Sequence changes in a 63-residue minibinder against an aminoglycoside phosphotransferase

The surface covered by the binder was a mixed one, with apolar patches, exposed backbone and several positively charged side chains lying close together. It belonged to an aminoglycoside phosphotransferase from Actinomycetes, and the sequence used may be a single domain of it. Enzymes of this family inactivate aminoglycoside antibiotics by phosphorylating them.

Target sequence: MAAAGALLRAMHDATRGSELAGCSPVVCHHDAAPNNAVFVDGLPTAWIDFDTAAPGSPLEDLGYAAWTWCIASKCTVPVERQAEQVKILADAYGVQGPERGAVVDAILERQARNARFWAELMASPDTAPAEPEVLASRIEWSRREFAFTASNRSVFEDALA

Starting binder sequence: MPRLILIQFWIGDGQYQVEVPESTSDEEAKKIIKEFAIKELDVSEEEYKKKYEGNIEIQIINL

Backbone model:
Amino acid sequence: MAAAGALLRAMHDATRGSELAGCSPVVCHHDAAPNNAVFVDGLPTAWIDFDTAAPGSPLEDLGYAAWTWCIASKCTVPVERQAEQVKILADAYGVQGPERGAVVDAILERQARNARFWAELMASPDTAPAEPEVLASRIEWSRREFAFTASNRSVFEDALA
Amino acid sequence: MPRLILIQFWIGDGQYQVEVPESTSDEEAKKIIKEFAIKELDVSEEEYKKKYEGNIEIQIINL
Repeated sequence: MAAAGALLRAMHDATRGSELAGCSPVVCHHDAAPNNAVFVDGLPTAWIDFDTAAPGSPLEDLGYAAWTWCIASKCTVPVERQAEQVKILADAYGVQGPERGAVVDAILERQARNARFWAELMASPDTAPAEPEVLASRIEWSRREFAFTASNRSVFEDALA
Repeated sequence: MPRLILIQFWIGDGQYQVEVPESTSDEEAKKIIKEFAIKELDVSEEEYKKKYEGNIEIQIINL
């Protein structure tokens, strides 16, 4: 998880203060998940698929990365160990001060945003990128992950403290 | 104790994660994924092979 956090930080630092970031702190990837990274020897070395990249806050990308890299409701990994991976990712990114207290809320916001994104696509059948049952599964996944993270909030907050 | 790696996989209804020893062979990893997926999806082995086995997206992550 440290390599993913460092890679995200490097992307944000490269865009900080640029014209591409506009009035925002950085350019967010917005989809910085394992499936959008190039792996060498099991470690992420580059981000790919910038279709949803836009100016934004680092916390938007951190929330999505912490979720998609570290958190799963369906796993053999205890929640305490998932929370340790979130801490490792956040430490490697260099999350400091009050922003550490906002990471869990950023995770929850990205999970809720993802459910809303798929629900809006499902409601617009002429532009739907997939069959209704695939879209419904992504909505259900996002909501299930939100419920899991929320019910374990104190475990994640304690690891980040 | 051996180093662990993370296997992340997607089966259409969500993302799944399992931790395994770094020494885990590809064949053993496929067996672990199958056993975990069958349990979590609540499907038969026959249904897993028919509907899911060929459509799983897998990412291995060193911890």

On the target, Pro34, Phe39 and Trp69 formed an apolar area near the exposed backbone of Asp41 and Gly42. The stretch from Thr68 to Val77 ran through the middle of the site, with Lys74 prominent in it. Arg81 lay to one side, and Arg138, Trp141 and Arg144 to another. The binder met this surface with three strands, the loop between the first two, and one face of its helix. All structures, and every shift in binding reported here, were computed; nothing was measured in the laboratory. Each variant was compared with the current lead, which at the outset was the starting design.

The first variant was Trp10Tyr/Tyr16His/Ile60Tyr. In the binder's first loop, Trp10 packed against target Arg138 and Trp141. Tyr16, on strand 2, lay against target Lys74, and Ile60, on strand 3, made slight contact with Phe39 and Gly42. With these three swaps, predicted binding came out weaker than for the current lead, which was kept. The new interface could not be placed reliably, so no replacement contacts can be described. One possible factor is the smaller aromatic surface at positions 10 and 16, but the swaps were not separated.

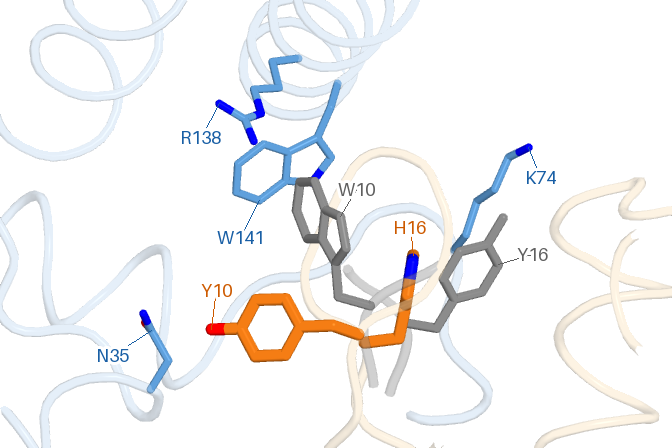
Close-up of Trp10Tyr and Tyr16His with target residues Asn35, Lys74, Arg138 and Trp141; old side chains are gray, new ones orange and target residues blue. These views use one predicted model apiece and draw its polar contacts as dashes; the text counts only contacts that most of the models share.

The next variant combined Leu4Pro, Gln8Lys and Val18Leu. Leu4 and Gln8 sat on strand 1, Val18 on strand 2. Gln8 packed on target Pro34, and its side chain hydrogen-bonded to the backbone of Thr68; Leu4 and Val18 only grazed Arg81 and Thr76. Placed in the current lead, the set was predicted to shift binding unfavorably, and the lead stayed as it was. The position of the altered binder was too uncertain for its contacts to be read. Proline fits poorly within a strand, which may have contributed.

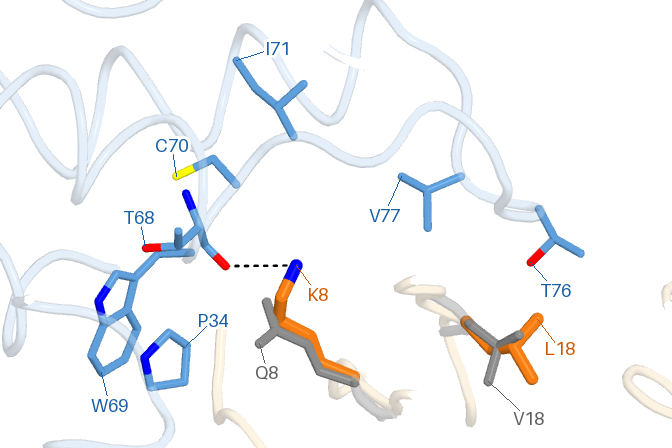
Close-up of Gln8Lys and Val18Leu with target residues Pro34, Thr68, Trp69, Cys70, Ile71, Thr76 and Val77.

Ile61Val was then tried alone. Ile61, on strand 3, packed against target Pro34, Phe39 and Trp69. For this variant the predicted affinity showed a loss, and Ile61 was retained. No dependable picture of Val61 at the interface emerged. Valine is smaller than isoleucine, so it probably covered less of this apolar patch.

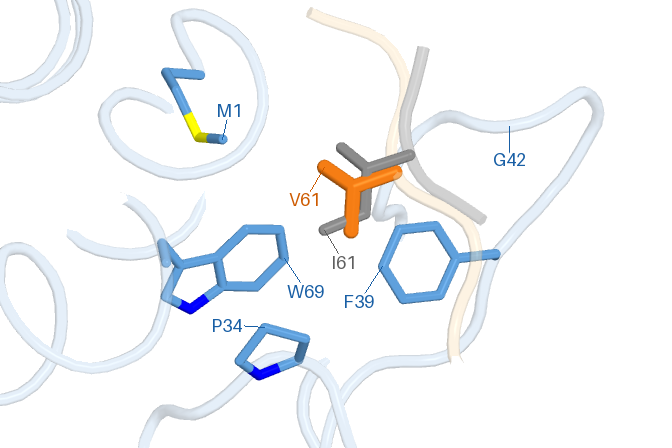
Close-up of Ile61Val with target residues Met1, Pro34, Phe39, Gly42 and Trp69.

Ile11Leu/Gln17Met/Gln59Thr followed. Ile11, in the first loop, had no lasting contact with the target. Gln17, on strand 2, packed on Ala72 and paired backbone to backbone with Lys74 and Thr76. Gln59, on strand 3, packed on Phe39. Here the three swaps together raised predicted binding, and the variant became the current lead. Met17 kept the backbone pairing and extended its packing to target Cys70 and Ile71, while Thr59 still packed on Phe39 and Leu11 still had no steady contact. The wider apolar contact of Met17 is a likely contributor, though the gain belonged to the set.

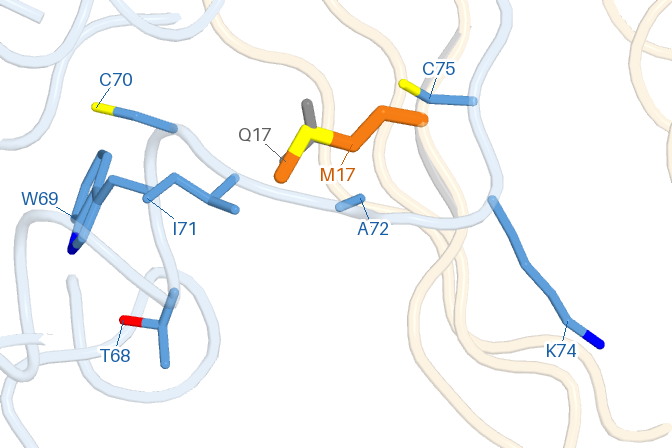
Close-up of Gln17Met with target residues Thr68, Trp69, Cys70, Ile71, Ala72, Lys74 and Cys75.

Gln8Arg/Glu19Lys was built on that lead. The side chain of Gln8 now hydrogen-bonded to the backbone of both Thr68 and Trp69. Glu19, on strand 2, formed a salt bridge with target Arg81, packed on Val77 and hydrogen-bonded through its own backbone to Thr76. With this pair, binding was predicted to be much weaker than for the current lead, which was not replaced. The new contacts could not be resolved. Lysine at position 19 would set positive charge near positive Arg81, a plausible source of part of the loss.

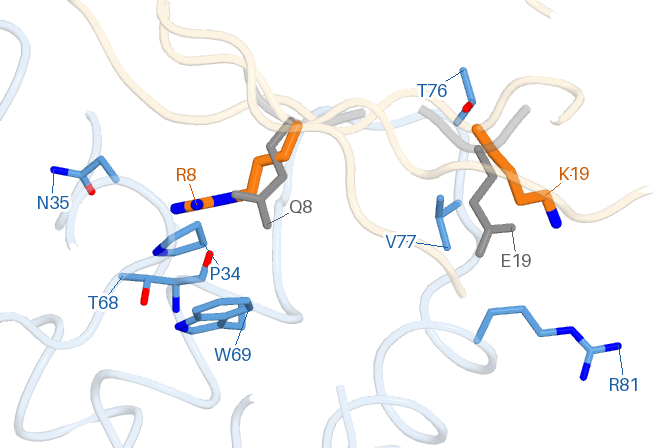
Close-up of Gln8Arg and Glu19Lys with target residues Pro34, Asn35, Thr68, Trp69, Thr76, Val77 and Arg81.

Asp13Glu was a single swap in the first loop. Asp13 formed a salt bridge with target Lys74, and its backbone hydrogen-bonded to Arg144. Placed in the current lead, Glu13 was predicted to shift binding unfavorably, and Asp13 was kept. Glu13 preserved both interactions and even added a salt bridge to Arg144. Elsewhere, however, Gln8 lost its hydrogen bonds to the backbone of Thr68 and Trp69, and Trp10 lost its packing on Trp141, although Leu6 gained contact with Pro34. The longer acid may have disturbed its surroundings more than the extra charge pairing repaid.

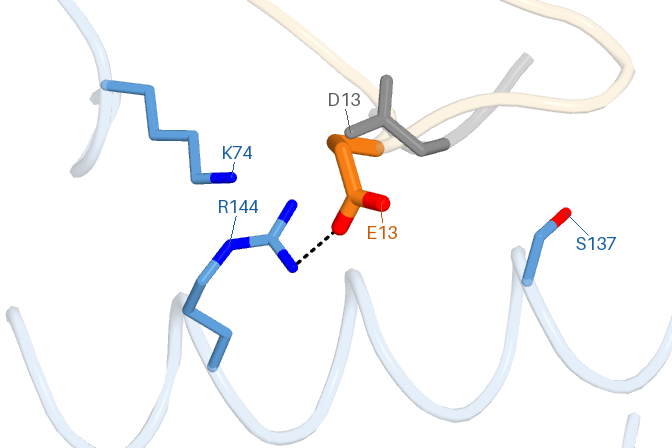
Close-up of Asp13Glu with target residues Lys74, Ser137 and Arg144.

Gly12Ala/Val18Leu/Glu19Leu came next. Gly12, in the loop, lightly touched target Ser137; Val18 packed on Thr76; Glu19 held Arg81 by its salt bridge, alongside its contacts with Thr76 and Val77. For this variant the predicted affinity showed a large loss, and the lead was unchanged. The altered interface was not defined well enough to describe. Leucine cannot form the salt bridge to Arg81, which may account for some of the loss.

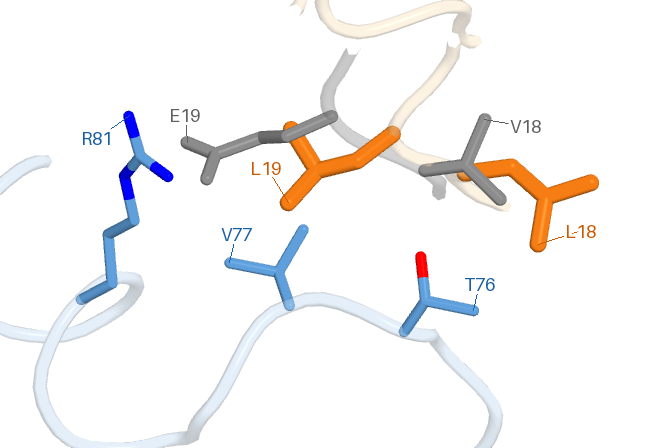
Close-up of Glu19Leu and Val18Leu with target residues Thr76, Val77 and Arg81.

Glu40Ala/Asn62His joined a helix position to one on strand 3. Glu40 made slight contact with target Lys74. The side chain of Asn62 hydrogen-bonded to the backbone of Asp41, while its backbone paired with that of Gly42, against which it also packed. Here the two swaps lowered predicted binding, and neither was adopted. His62 reproduced every listed contact of Asn62, whereas Ala40 no longer reached the target. Loss of a negative charge near Lys74 is one possible reason.

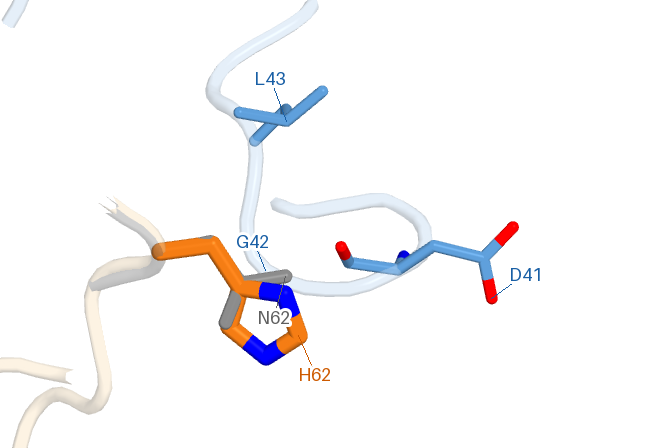
Close-up of Asn62His with target residues Asp41, Gly42 and Leu43.

Gln15Ala/Glu19Asn/Ile61Val changed three contacting residues. On strand 2, the side chain of Gln15 hydrogen-bonded to the backbone of target Thr68 and packed on Trp141. Glu19 bridged to Arg81, and Ile61 covered Pro34, Phe39 and Trp69. With all three replaced, binding was predicted to be far weaker than for the current lead, which stood. No trustworthy arrangement was available for the new side chains. Alanine cannot make the side-chain hydrogen bond and asparagine carries no charge, so lost polar interactions may have added to the effect.

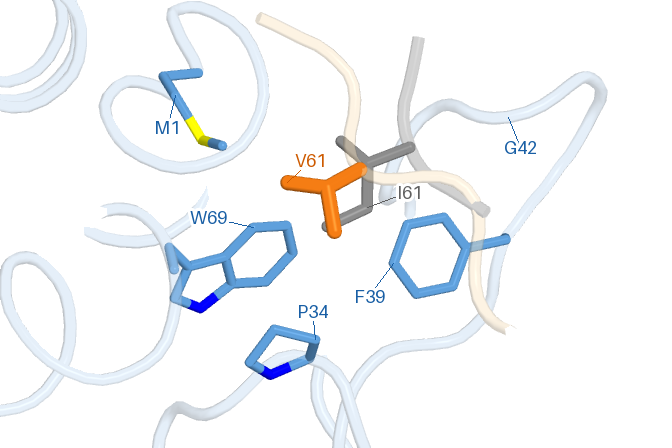
Close-up of Ile61Val, with the variant laid onto the earlier design's pose, and target residues Met1, Pro34, Phe39, Gly42 and Trp69.

Ile61Thr tested the same strand 3 position alone, where Ile61 still packed on target Pro34, Phe39 and Trp69. Placed in the current lead, it was predicted to shift binding strongly in the unfavorable direction, and isoleucine remained. The contacts of Thr61 could not be assigned with confidence. A smaller, more polar side chain is a likely mismatch for this apolar patch.

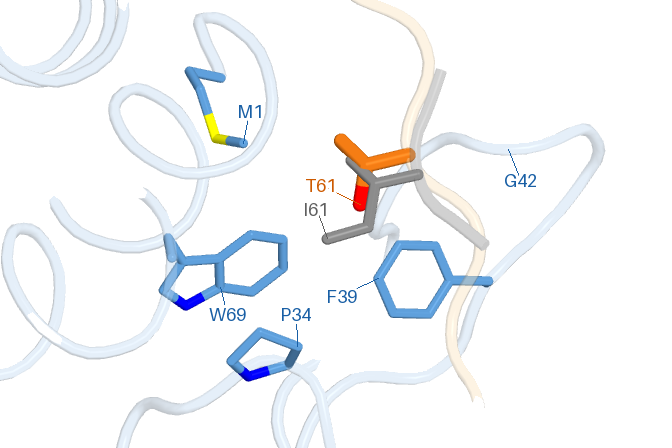
Close-up of Ile61Thr with target residues Met1, Pro34, Phe39, Gly42 and Trp69.

Gln8Asn/Tyr16Phe altered strands 1 and 2. The side chain of Gln8 hydrogen-bonded to the backbone of target Thr68 and Trp69, and Tyr16 both packed on Lys74 and hydrogen-bonded to it. For this variant the predicted affinity showed a gain, and it became the current lead. Asn8 had no steady contact, while Phe16 kept the packing on Lys74 without the hydrogen bond. Trp10 gave up its packing on Arg138 and Trp141, and Asp13 its salt bridge to Lys74. In return, the backbones of Trp10 and Gly12 hydrogen-bonded to Arg138 and Ser137, and Met17 reached Val77. These mixed changes do not clearly explain the gain.

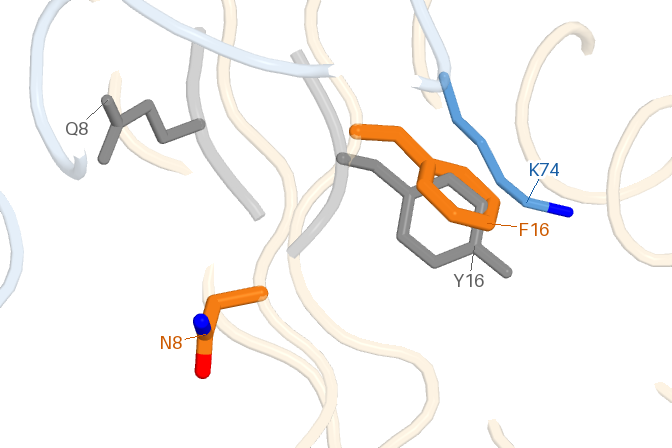
Close-up of Gln8Asn and Tyr16Phe with target residue Lys74, the old binder laid onto the new pose.

Glu57Thr was a single swap on strand 3, where Glu57 packed on target Asn35. Here the swap raised predicted binding, and Thr57 was carried forward. Thr57 kept the contact with Asn35, but the Gly12 backbone hydrogen bond to Ser137 and the packing of Ile61 on Pro34 were lost. The listed contacts therefore do not account for the improvement; removal of a negative charge that had no listed charged partner may have helped.

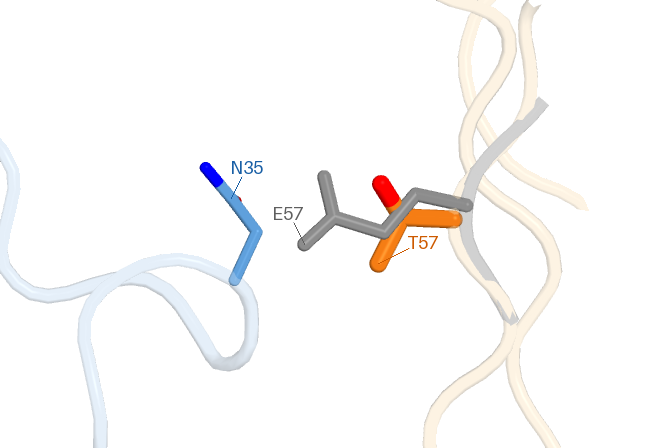
Close-up of Glu57Thr with target residue Asn35.

Leu11Gly/Asp13Glu/Met17Gln was made on this lead. Leu11 lightly touched target Val134, and the backbone of Asp13 now hydrogen-bonded to Ser137. Met17 packed across Cys70, Ile71, Ala72, Cys75 and Val77 while pairing through its backbone with Lys74 and Thr76. With these swaps, binding was predicted to be much weaker than for the current lead, so none was kept. Gln17 retained the backbone pairing but packed only on Ala72. Glu13 made only slight contacts, and Gly11 still brushed Val134. The reduced apolar contact at position 17 probably contributed.

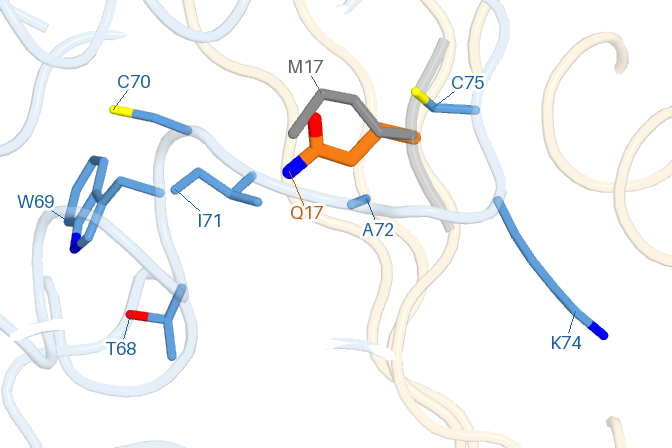
Close-up of Met17Gln with target residues Thr68, Trp69, Cys70, Ile71, Ala72, Lys74 and Cys75.

Leu4Ala/Leu6Val/Phe36Trp changed two strand 1 residues and one on the helix. Leu4 lightly touched target Met1, Trp69 and Val77; Leu6 packed on Pro34; Phe36 packed on Lys74, Cys75 and Thr76. Placed in the current lead, the set was predicted to shift binding strongly against the complex, and it was dropped. Trp36 kept all three contacts, but Ala4 and Val6 had none that lasted. Met17 also lost Val77, and Leu63 lost Met1. The smaller strand 1 side chains may have left apolar surface uncovered.

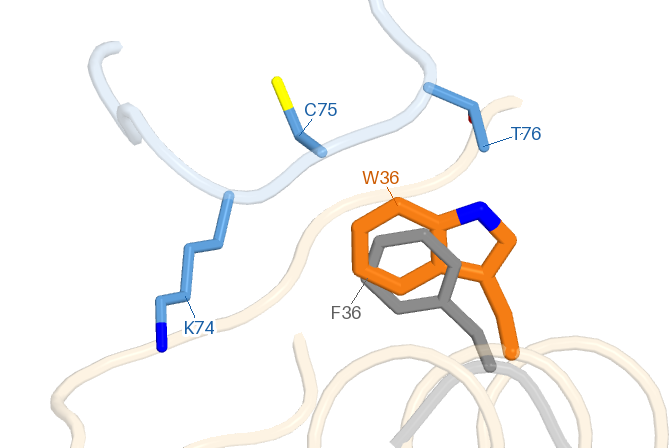
Close-up of Phe36Trp with target residues Lys74, Cys75 and Thr76.

Leu4Val/Glu40Asp again paired strand 1 with the helix. Leu4 had its light contacts with Met1, Trp69 and Val77, and Glu40 now packed on target Lys74 and formed a salt bridge with it. For this variant the predicted affinity showed a large loss, and the lead was retained. Asp40 preserved both the packing and the salt bridge, while Val4 lost steady contact. Val18 also lost its packing on Thr76, and Asn62 its packing on Gly42. The shorter side chain at position 4 is a possible cause, but the pair was not separated.

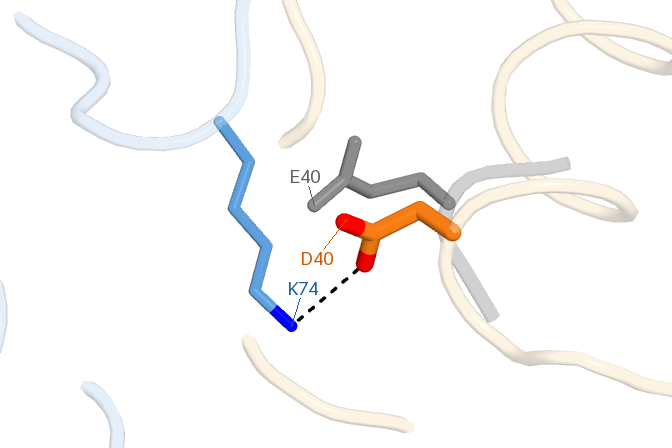
Close-up of Glu40Asp with target residue Lys74.

Leu6Thr/Phe16Arg replaced two apolar residues, Leu6 packing on target Pro34 and Phe16 on Lys74. Here the pair lowered predicted binding by a large margin, and both original residues stayed. The new side chains could not be located reliably. Arginine near Lys74 would bring like charges together, a plausible penalty.

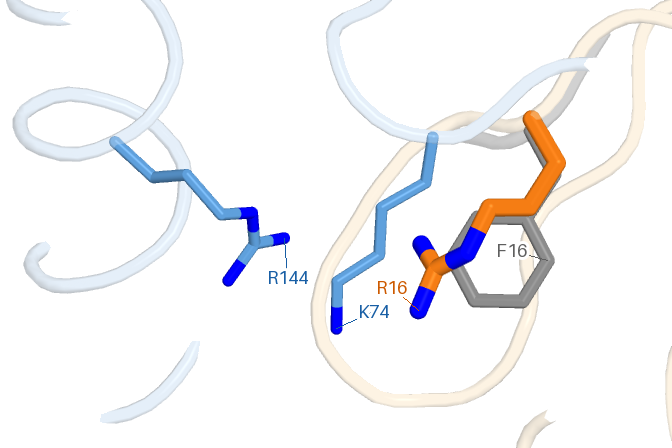
Close-up of Phe16Arg with target residues Lys74 and Arg144.

Gly12Ser/Ile61Val followed. Gly12 lightly touched target Val134, Ser137 and Arg138, and Ile61 packed on Met1, Phe39 and Trp69. With both swaps, binding was predicted to be far weaker than for the current lead, which was unchanged. Val61 kept Phe39 and Trp69 but lost Met1, and Ser12 no longer touched Val134. Leu6 also lost Pro34, and the Asp13 backbone lost Ser137. The smaller side chain of valine fits the reduced contact at position 61.

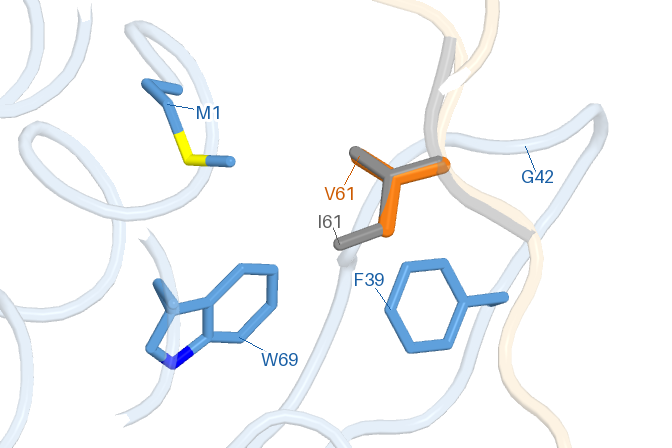
Close-up of Ile61Val with target residues Met1, Phe39, Gly42 and Trp69.

The last variant was Met17Gln/Ser44Asp. Met17 again covered target Cys70, Ile71, Ala72, Cys75 and Val77, while Ser44, in a loop, had no steady contact. Placed in the current lead, the pair was predicted to shift binding strongly in the unfavorable direction, and it was not adopted. Gln17 kept its backbone pairing but packed only on Ala72; Asp44, like Ser44, stayed clear of the target. Lost apolar packing at position 17 is the likelier reason, although Asp44 was not tested alone.

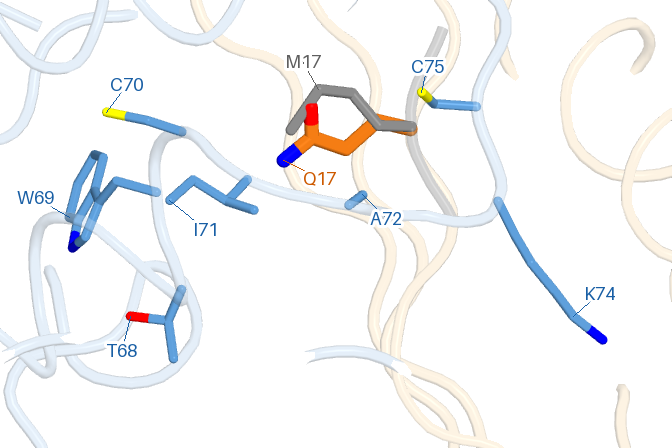
Close-up of Met17Gln with target residues Thr68, Trp69, Cys70, Ile71, Ala72, Lys74 and Cys75.

The overall best was therefore the lead established by Glu57Thr, which also carried Gln8Asn, Ile11Leu, Tyr16Phe, Gln17Met and Gln59Thr. Its binding was predicted to be far stronger than that of the starting design.

Final binder sequence: MPRLILINFWLGDGQFMVEVPESTSDEEAKKIIKEFAIKELDVSEEEYKKKYEGNITITIINL

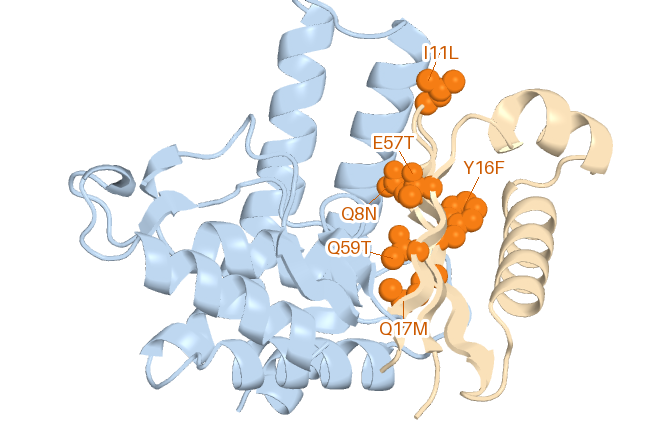
The whole final complex, with the target in pale blue, the binder in pale orange and the side chains that differ from the start as orange spheres.

Taken together, the predictions favored an apolar binder core against this target, framed by well-placed acids and backbone hydrogen bonds. Position 61 gave the clearest lesson: it wanted isoleucine against Phe39 and Trp69, since valine and threonine each lost when tested alone. Position 17 favored methionine over the Cys70 to Val77 stretch, and glutamine there accompanied two large losses, though always with other swaps. Leucine at positions 4 and 6 also appeared worth keeping, with the same reservation.

Around the target's positive charges, the predictions favored an acid at position 19 facing Arg81; lysine, leucine and asparagine all appeared in heavily losing sets. At position 13, aspartate was preferred to glutamate, which lost alone despite an added salt bridge. Glu40 suited Lys74, but its replacements were never isolated. Position 16 favored a flat aromatic ring on Lys74, with phenylalanine in the best design and arginine best avoided.

Gln15 and Asn62 supplied side-chain hydrogen bonds to target backbone and are sensible to retain, although no swap at either was tested alone. At position 8, such bonds seemed dispensable, because asparagine was part of a gain without them. Threonine was favored over glutamate at position 57, on evidence from a single swap. The main things to avoid were trimmed apolar side chains at position 61, positive charge facing Lys74 or Arg81, and the assumption that an added or preserved contact ensures stronger predicted binding.